Designing a minibinder for a HEAT repeat protein

The target is a HEAT repeat domain-containing protein from Methanomicrobiales, possibly just one domain of it. Its binding site is a mostly helical surface where a hydrophobic patch is bordered by charged side chains.

Target sequence: MPAEPGSDQYPGPDTDPNDADARLYHFITMLDREDPSHRWKAAEALARIRDERSVEPLIHVLTDEDWRVRQKAAWALGQIGDPRALVPLRRALMHEREGVKEIILEALDEIKRAL

Starting binder, 70 residues: SESEERERLERLAEEYWREIKKNPKKRKAVEQYLRYLQSKGYRIDWSSKSIVVEELEALRLVVALLEILR

Predicted starting complex, target first:
């Protein structure tokens, strides 16, 4: 007999989440993992998803301690193409190593071309 | 001095905004960024004529964006 009052108020969205949103959230939270390989793999996945909700998290990891994470974040922002990344990318450029600089410059060009 | 920097940045913003606003996509990108800065607590107002920014730090960011897009 299923009908019971109030106890069905399970707030868990787990019972019927949008698979796309669950996947997005998974990779956004992966940007904060301790292992840098998890962080740059997350950035890579977010680039493929191309959801604008990734933009602010990806901007945050432009200052990651690991250069590969910074590089993948810049690349991902270029793939997403959101103009919110333009100033953060330009600022990151000033302090980067050569391989990351190249990716930042490409990302800036990609975003500007979409305008 | 910061007073001289503010005057320079305000002139640049006015100059750049005048041209940028003519392109609908660029105008929208700037306005989206201004709203983003507002969400971070900065005090910004704008119209078709001008962008007014209270905090010098935010003004530097706004001018940086306008310079990239001009």
């Amino acid at each position: 007999m299923p009908a019971e009052p109030g106890s069905d108020q399970y707030p868990g969205p787990d019972t019927d989440p949008n698979d796309a949103d669950a996947r997005l959230y998974h990779f956004i939270t992966m940007l904060d993992r301790e292992d840098p390989s998890h962080r740059w793999k997350a950035a890579e996945a977010l680039a493929r998803i191309r959801d604008e909700r990734s933009v602010e998290p990806l901007i945050h990891v432009l200052t990651d301690e690991d250069w590969r994470v910074r590089q993948k974040a810049a690349w991902a922002l270029g793939q997403i193409g959101d103009p919110r990344a333009l100033v953060p990318l330009r600022r990151a450029l000033m302090h980067e190593r050569e391989g990351v600089k190249e990716i930042i410059l490409e990302a800036l060009d990609e975003i500007k071309r979409a305008l | 001095s910061e007073s001289e920097e503010r005057e320079r940045l305000e002139r640049l913003a006015e100059e750049y905004w005048r041209e940028i606003k003519k392109n609908p996509k660029k105008r929208k990108a700037v306005e989206q960024y201004l709203r983003y800065l507002q969400s971070k607590g900065y005090r910004i107002d704008w119209s078709s004529k001008s962008i007014v920014v209270e905090e010098l730090e935010a003004l530097r960011l706004v001018v940086a964006l306008l310079e990239i897009l001009r």

In the starting design, helix 3 of the binder lays A64, L65, I68 and L69 across the target's L86 and V87, while binder L61 meets target R91 and binder E67 forms a salt bridge with target R90. Helix 2 covers the target's P83, R84 and E56, pairing its own K40 with that glutamate.

Every structure and every effect on binding here is a computed estimate, not a measurement. Each design mutates the best binder so far, called the template.

1. The first change is E67Q with L69K, and the predicted verdict is strongly destabilizing for binding. In the template, E67 pairs with target R90 and L69 rests on target L86. Removing an acid and adding a lysine probably suits this basic, partly greasy surface poorly, but the design cannot be placed reliably, and neither mutation can be blamed alone.

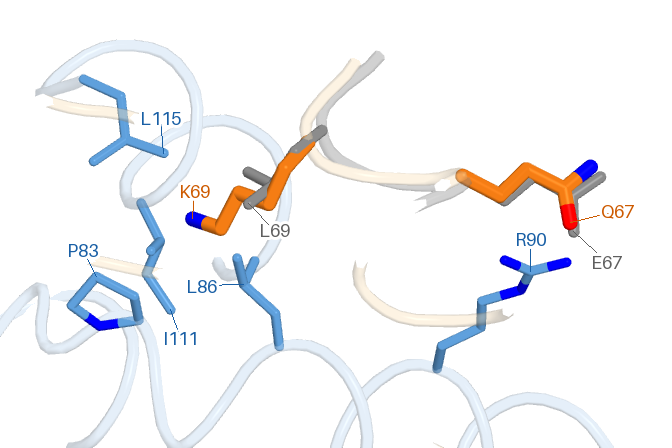
L69K and E67Q are overlaid on the template's pose near target L86, R90 and L115, with old side chains gray, new ones orange and target residues blue. These views use one predicted model apiece and draw its polar contacts as dashes; a bond that most other predictions lack is treated as absent in the text.

2. Against the target, the L61W, L69I form is predicted to perform on a par with the template. Leucine 61 lay against target R91, whereas tryptophan only grazes target V87. I69 keeps target L86 and adds L115, and binder Y33 shifts from target V87 to R84. Losses and gains may cancel, and the template stays.

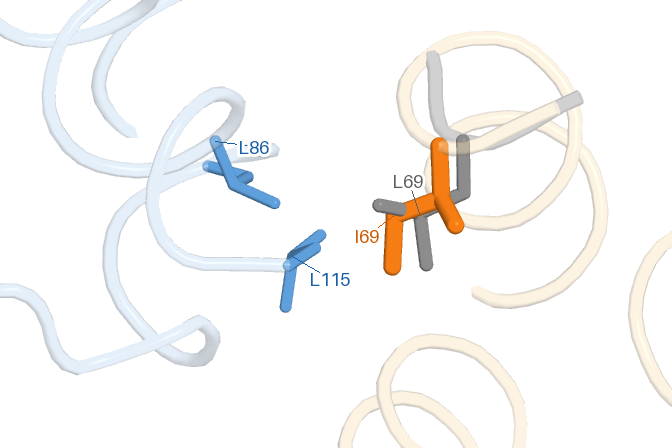
L69I is shown beside target L86 and L115.

3. The A29R, L61K, A64S, E67R variant is expected to bind far more weakly than the template. The original residues touched target P83, R91, V87 and R90, respectively, and their replacements find no convincing arrangement. Three new positive charges facing an arginine-rich site make repulsion a plausible cause.

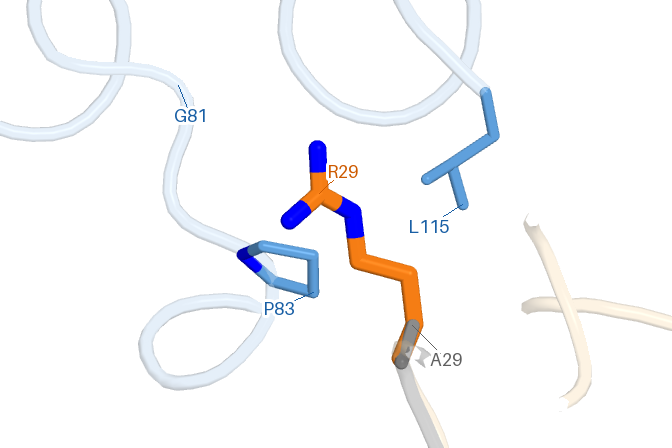
A29R is overlaid on the template's pose near target G81, P83 and L115.

4. The binder is next modified through Y33N, K40Y, L65F and E67L, and its predicted affinity falls sharply. Y33 and L65 had covered target V87, while K40 and E67 formed salt bridges with target E56 and R90. Tyrosine and leucine cannot supply those charge pairs, which may matter, although the modelled complex is too uncertain to separate the four effects.

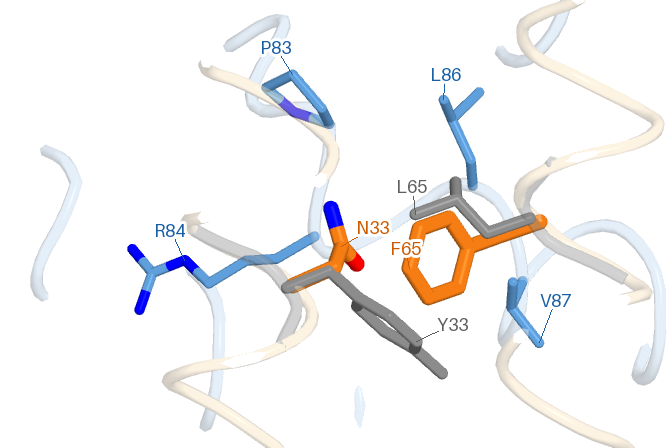
Y33N and L65F are overlaid on the template's pose by target P83, R84, L86 and V87.

5. With K26Y, Y33I, A64I and L65T, the computed verdict is destabilizing for binding. Several contacts appear: Y26 reaches target L115, I33 moves from target V87 to P83, and I64 adds target R90. However, T65 only brushes target V87, where leucine covered both L86 and V87. A small polar residue on the hydrophobic patch may cost more than the additions return.

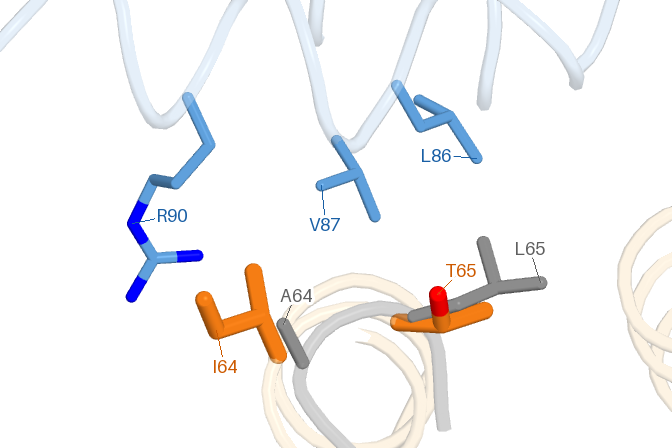
A64I and L65T appear with target L86, V87 and R90.

6. The Y36W, L61E form is expected to perform better against the target than the template. Tyrosine 36 simply leaned on target E56, but tryptophan hydrogen bonds to it and spreads its larger ring onto target R84. E61 turns a packing contact with target R91 into a salt bridge. Either could account for the gain, and both enter the new template.

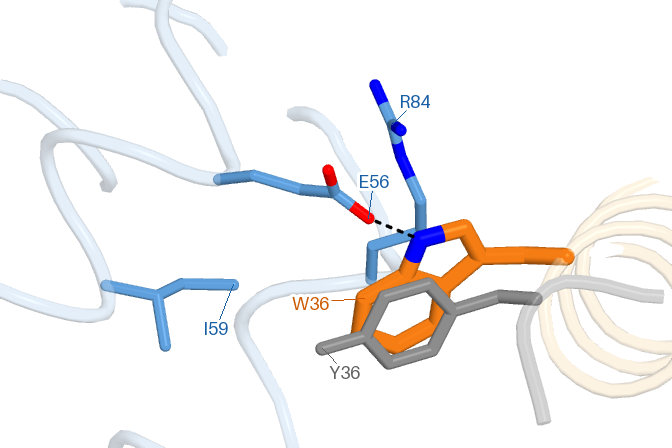
Y36W is shown among target E56, I59 and R84.

7. The K25M, I68W variant is predicted to show much weaker binding than the template. K25 lay against target L115, and I68 nestled among target L86, V87, R90 and K112. Tryptophan may be too bulky for that niche, though no dependable structure emerges to confirm it.

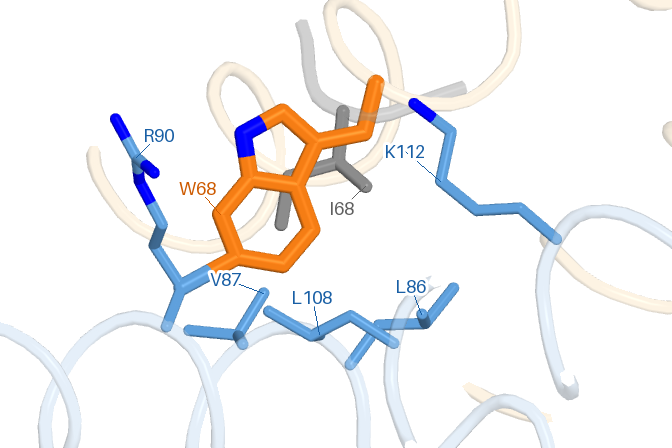
I68W is drawn with target L86, V87, R90, L108 and K112.

8. Through Y33M and W36Y, the binder's modelled affinity drops steeply. Y33 had been resting on target R84, and methionine merely skims P83. Tyrosine at 36 loses the hydrogen bond to target E56 and the contact with R84, hardly reaching even E56. Together, the mutations seem to loosen helix 2's hold.

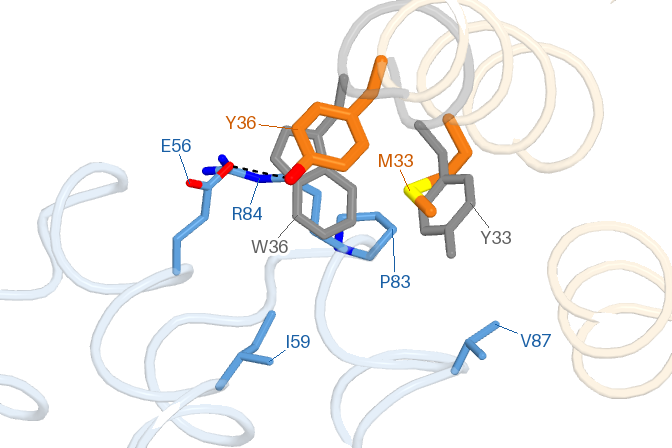
W36Y and Y33M appear with target E56, P83, R84 and V87.

9. The change is W36Y, E61R, A64E and L65V, and the predicted verdict is destabilizing for binding. Position 36 again loses its hydrogen bond, R61 puts a positive charge beside target R91, and the shorter V65 scarcely reaches target L86 and V87. Binder E64 and E57 both form salt bridges with R91, apparently without making up the difference.

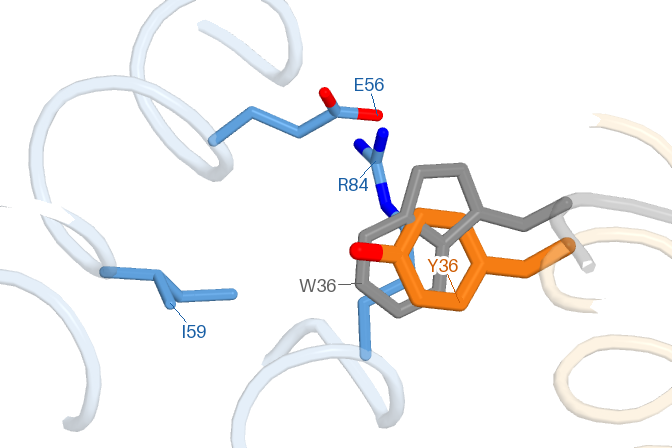
W36Y is shown beside target E56, I59 and R84.

10. Against the target, the E61L, L65F form is predicted to outperform the template. L61 gives up the salt bridge with target R91 and makes only glancing contact. Phenylalanine at 65 keeps target L86 and V87 and extends to P83, so broader hydrophobic coverage is the likelier source of the gain. L65F also appeared in design 4, which shows how much companion mutations can matter. This design becomes the template.

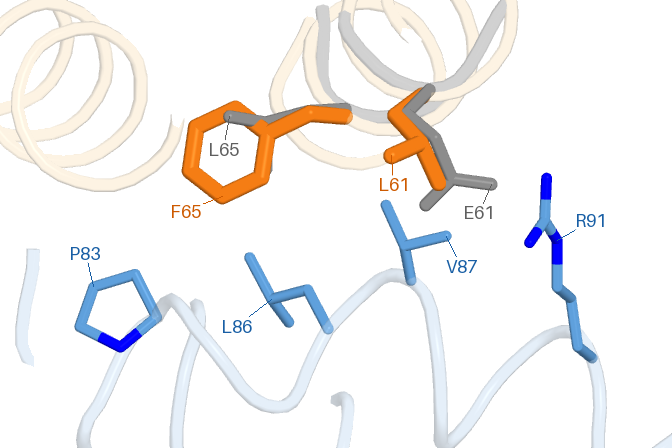
L65F and E61L are drawn with target P83, L86, V87 and R91.

11. The K28R, D45T variant is expected to bind about as well as the template. Position 28 in helix 2 and position 45 in a strand have no lasting contact with the target before or after, which fits a neutral result. Binder A29 slips off target L115 at no evident cost, and the template is unchanged.

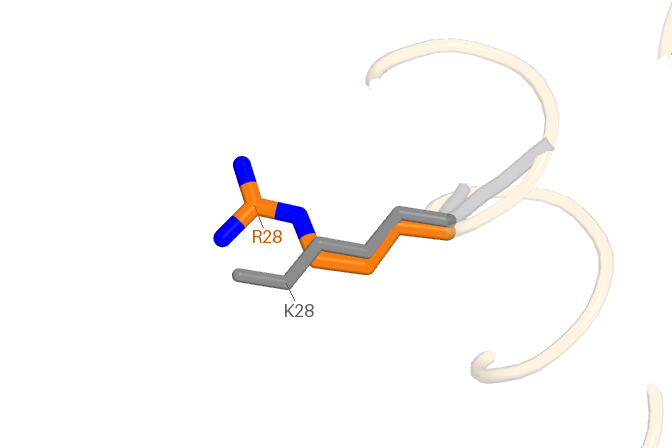
K28R is shown with no target residue close enough to draw.

12. Y33V and A64W modify the binder next, and its computed affinity falls. Position 33 trades target R84 for P83. Alanine 64 sat on target V87, whereas tryptophan lies against L86 and R90. Binder W36 gains contacts, but F65 loses target P83, L86 and V87, suggesting that the new bulk levers it off the patch.

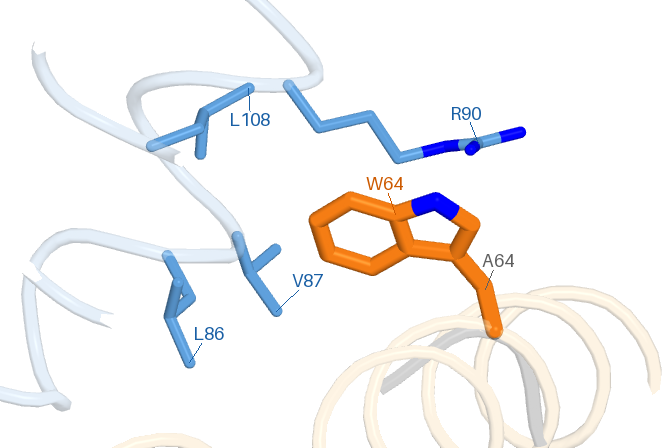
A64W appears with target L86, V87, R90 and L108, with the old binder overlaid on the new pose.

13. For A29L, Y33Q, L61Y and F65L, the predicted verdict is strongly destabilizing for binding. L29 and Q33 each add target P83, and Y61 settles on target V87. Meanwhile, position 65 loses P83 and binder L69 loses target L115. Giving up the rings at 33 and 65 may contribute, but these modest shifts do not explain so large a drop.

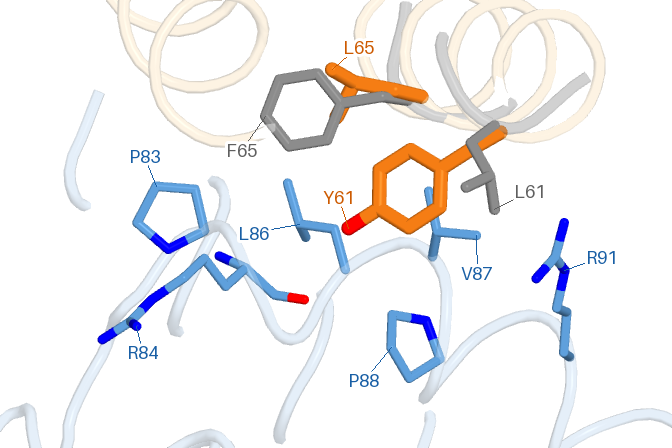
F65L and L61Y are shown near target P83, L86, V87 and R91.

14. The I20V, K25R, K28R, A58G form is modelled to perform better than the template. R25 rests on target L115 as lysine did, and the other three positions make no consistent target contact. Elsewhere, binder E57 gains a salt bridge with target R91, perhaps through a small adjustment around neighboring G58. The contacts single out no mutation, and all four are carried forward.

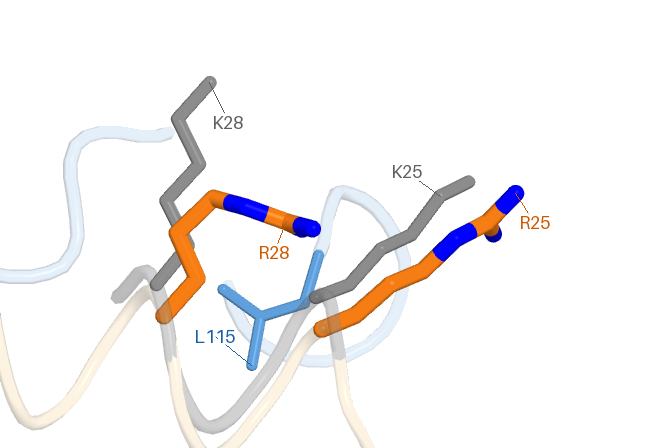
K25R and K28R are drawn with target L115.

15. The Y33R, E57G variant is predicted to show far weaker binding than the template, and its placement is uncertain. Y33 was only lightly touching target V87, but arginine there would bring positive charge near target R84. Glycine at 57 removes the acid paired with target R91 and may also make helix 3 floppier next to G58.

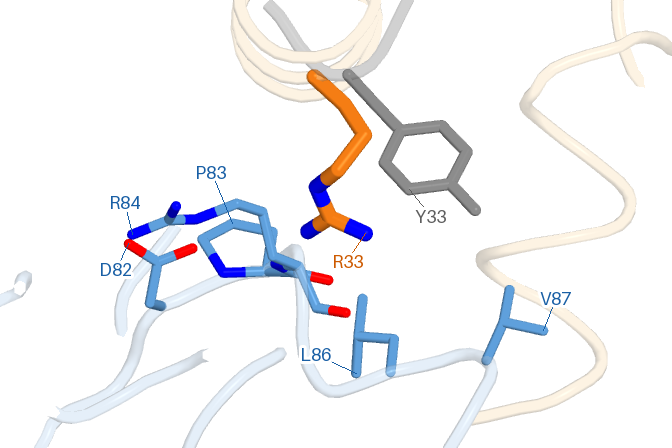
Y33R is overlaid on the template's pose near target D82, P83, R84 and V87.

16. With the binder modified through Y16R, R28K, W36Y and F65L, predicted affinity declines. Positions 16 and 28 have no steady partner on the target either way. Y36 still lies against target E56 and R84 but lacks the hydrogen bond, and L65 keeps target L86 and V87 but misses P83. Those two reversions are the likeliest cause.

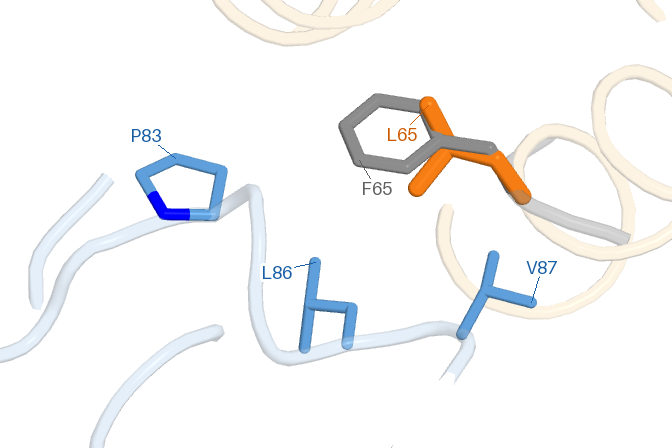
F65L appears with target P83, L86 and V87.

17. The change is E57D with E67N, and the computed verdict is heavily destabilizing for binding. E57 paired with target R91, while E67 was just within reach of target R90. Aspartate is shorter, and asparagine is both shorter and neutral, so attraction to these arginines may suffer. Without a trustworthy structure, that explanation remains tentative.

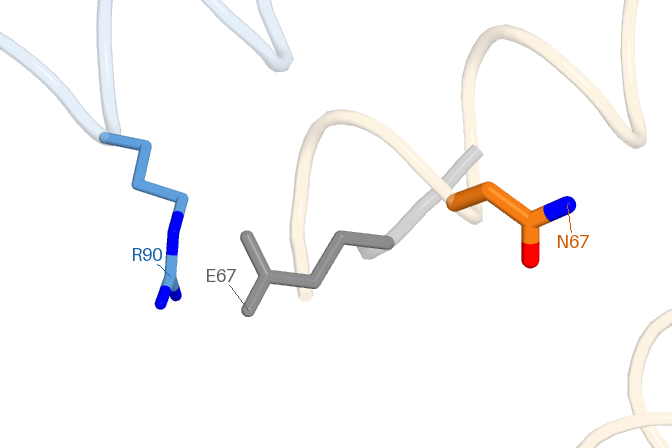
E67N is shown beside target R90.

18. Against the target, the F65Q, L69Y form is predicted to perform far worse than the template. F65 covered target P83, L86 and V87, and L69 touched target L86 and L115. No clear binding arrangement emerges for the mutant. Polar glutamine is probably a poor cover for the patch, and tyrosine may crowd its edge.

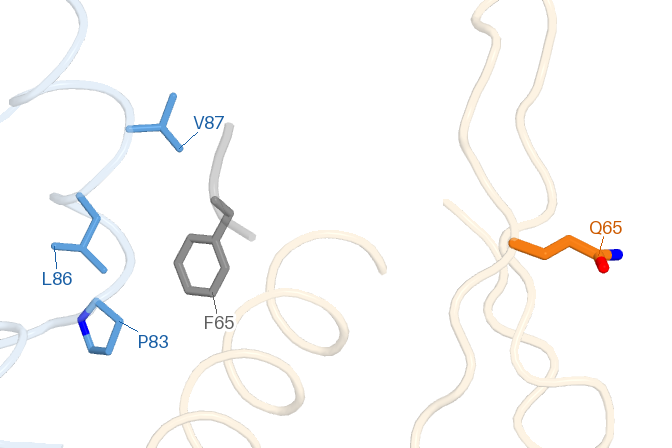
F65Q is overlaid on the template's pose by target P83, L86 and V87.

The best binder overall is design 14, which is predicted to bind far better than the start and has a confidently modelled interface. It carries I20V, K25R, K28R, Y36W, A58G and L65F.

Final sequence: SESEERERLERLAEEYWREVKKNPRKRRAVEQYLRWLQSKGYRIDWSSKSIVVEELEGLRLVVAFLEILR

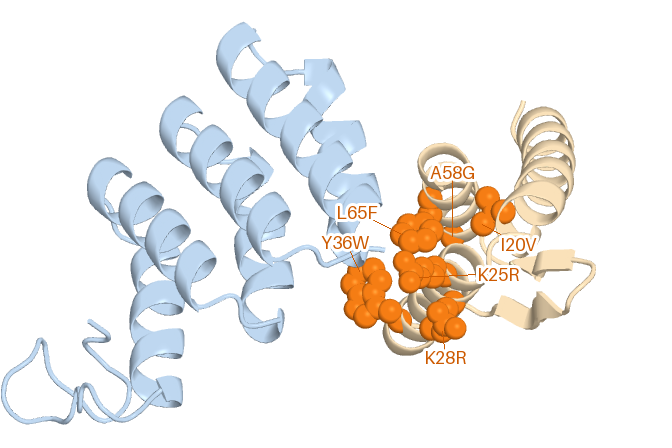
The whole final complex has the target in pale blue and the binder in pale orange, with side chains that differ from the start as orange spheres.

So what does this target want? The predictions favor a well-fitted hydrophobic face on binder helix 3: a small alanine at 64 against target V87, phenylalanine at 65 across P83, L86 and V87, isoleucine at 68 between that patch and target R90 and K112, and leucine or perhaps isoleucine at 69 by L86 and L115. On helix 2, they favor tryptophan at 36, which both packs and hydrogen bonds at target E56, and a long side chain such as arginine at 25 against target L115.

Around this core, they favor complementary charges, with binder K40 facing target E56 and glutamates at 57 and 67 near target R91 and R90. Position 61 is more forgiving, accepting leucine, glutamate or tryptophan in the combinations tried. Y33 looks worth keeping despite its shifting contacts, since every design that replaces it fares worse.

The predictions disfavor new positive charges facing the target's arginines, bulky residues at 64, tryptophan at 68, small or polar residues at 65, and shortened or neutralized acids at 57 and 67. Because every design changes several residues at once, these preferences are inferred from combinations, and no single mutation's effect is established.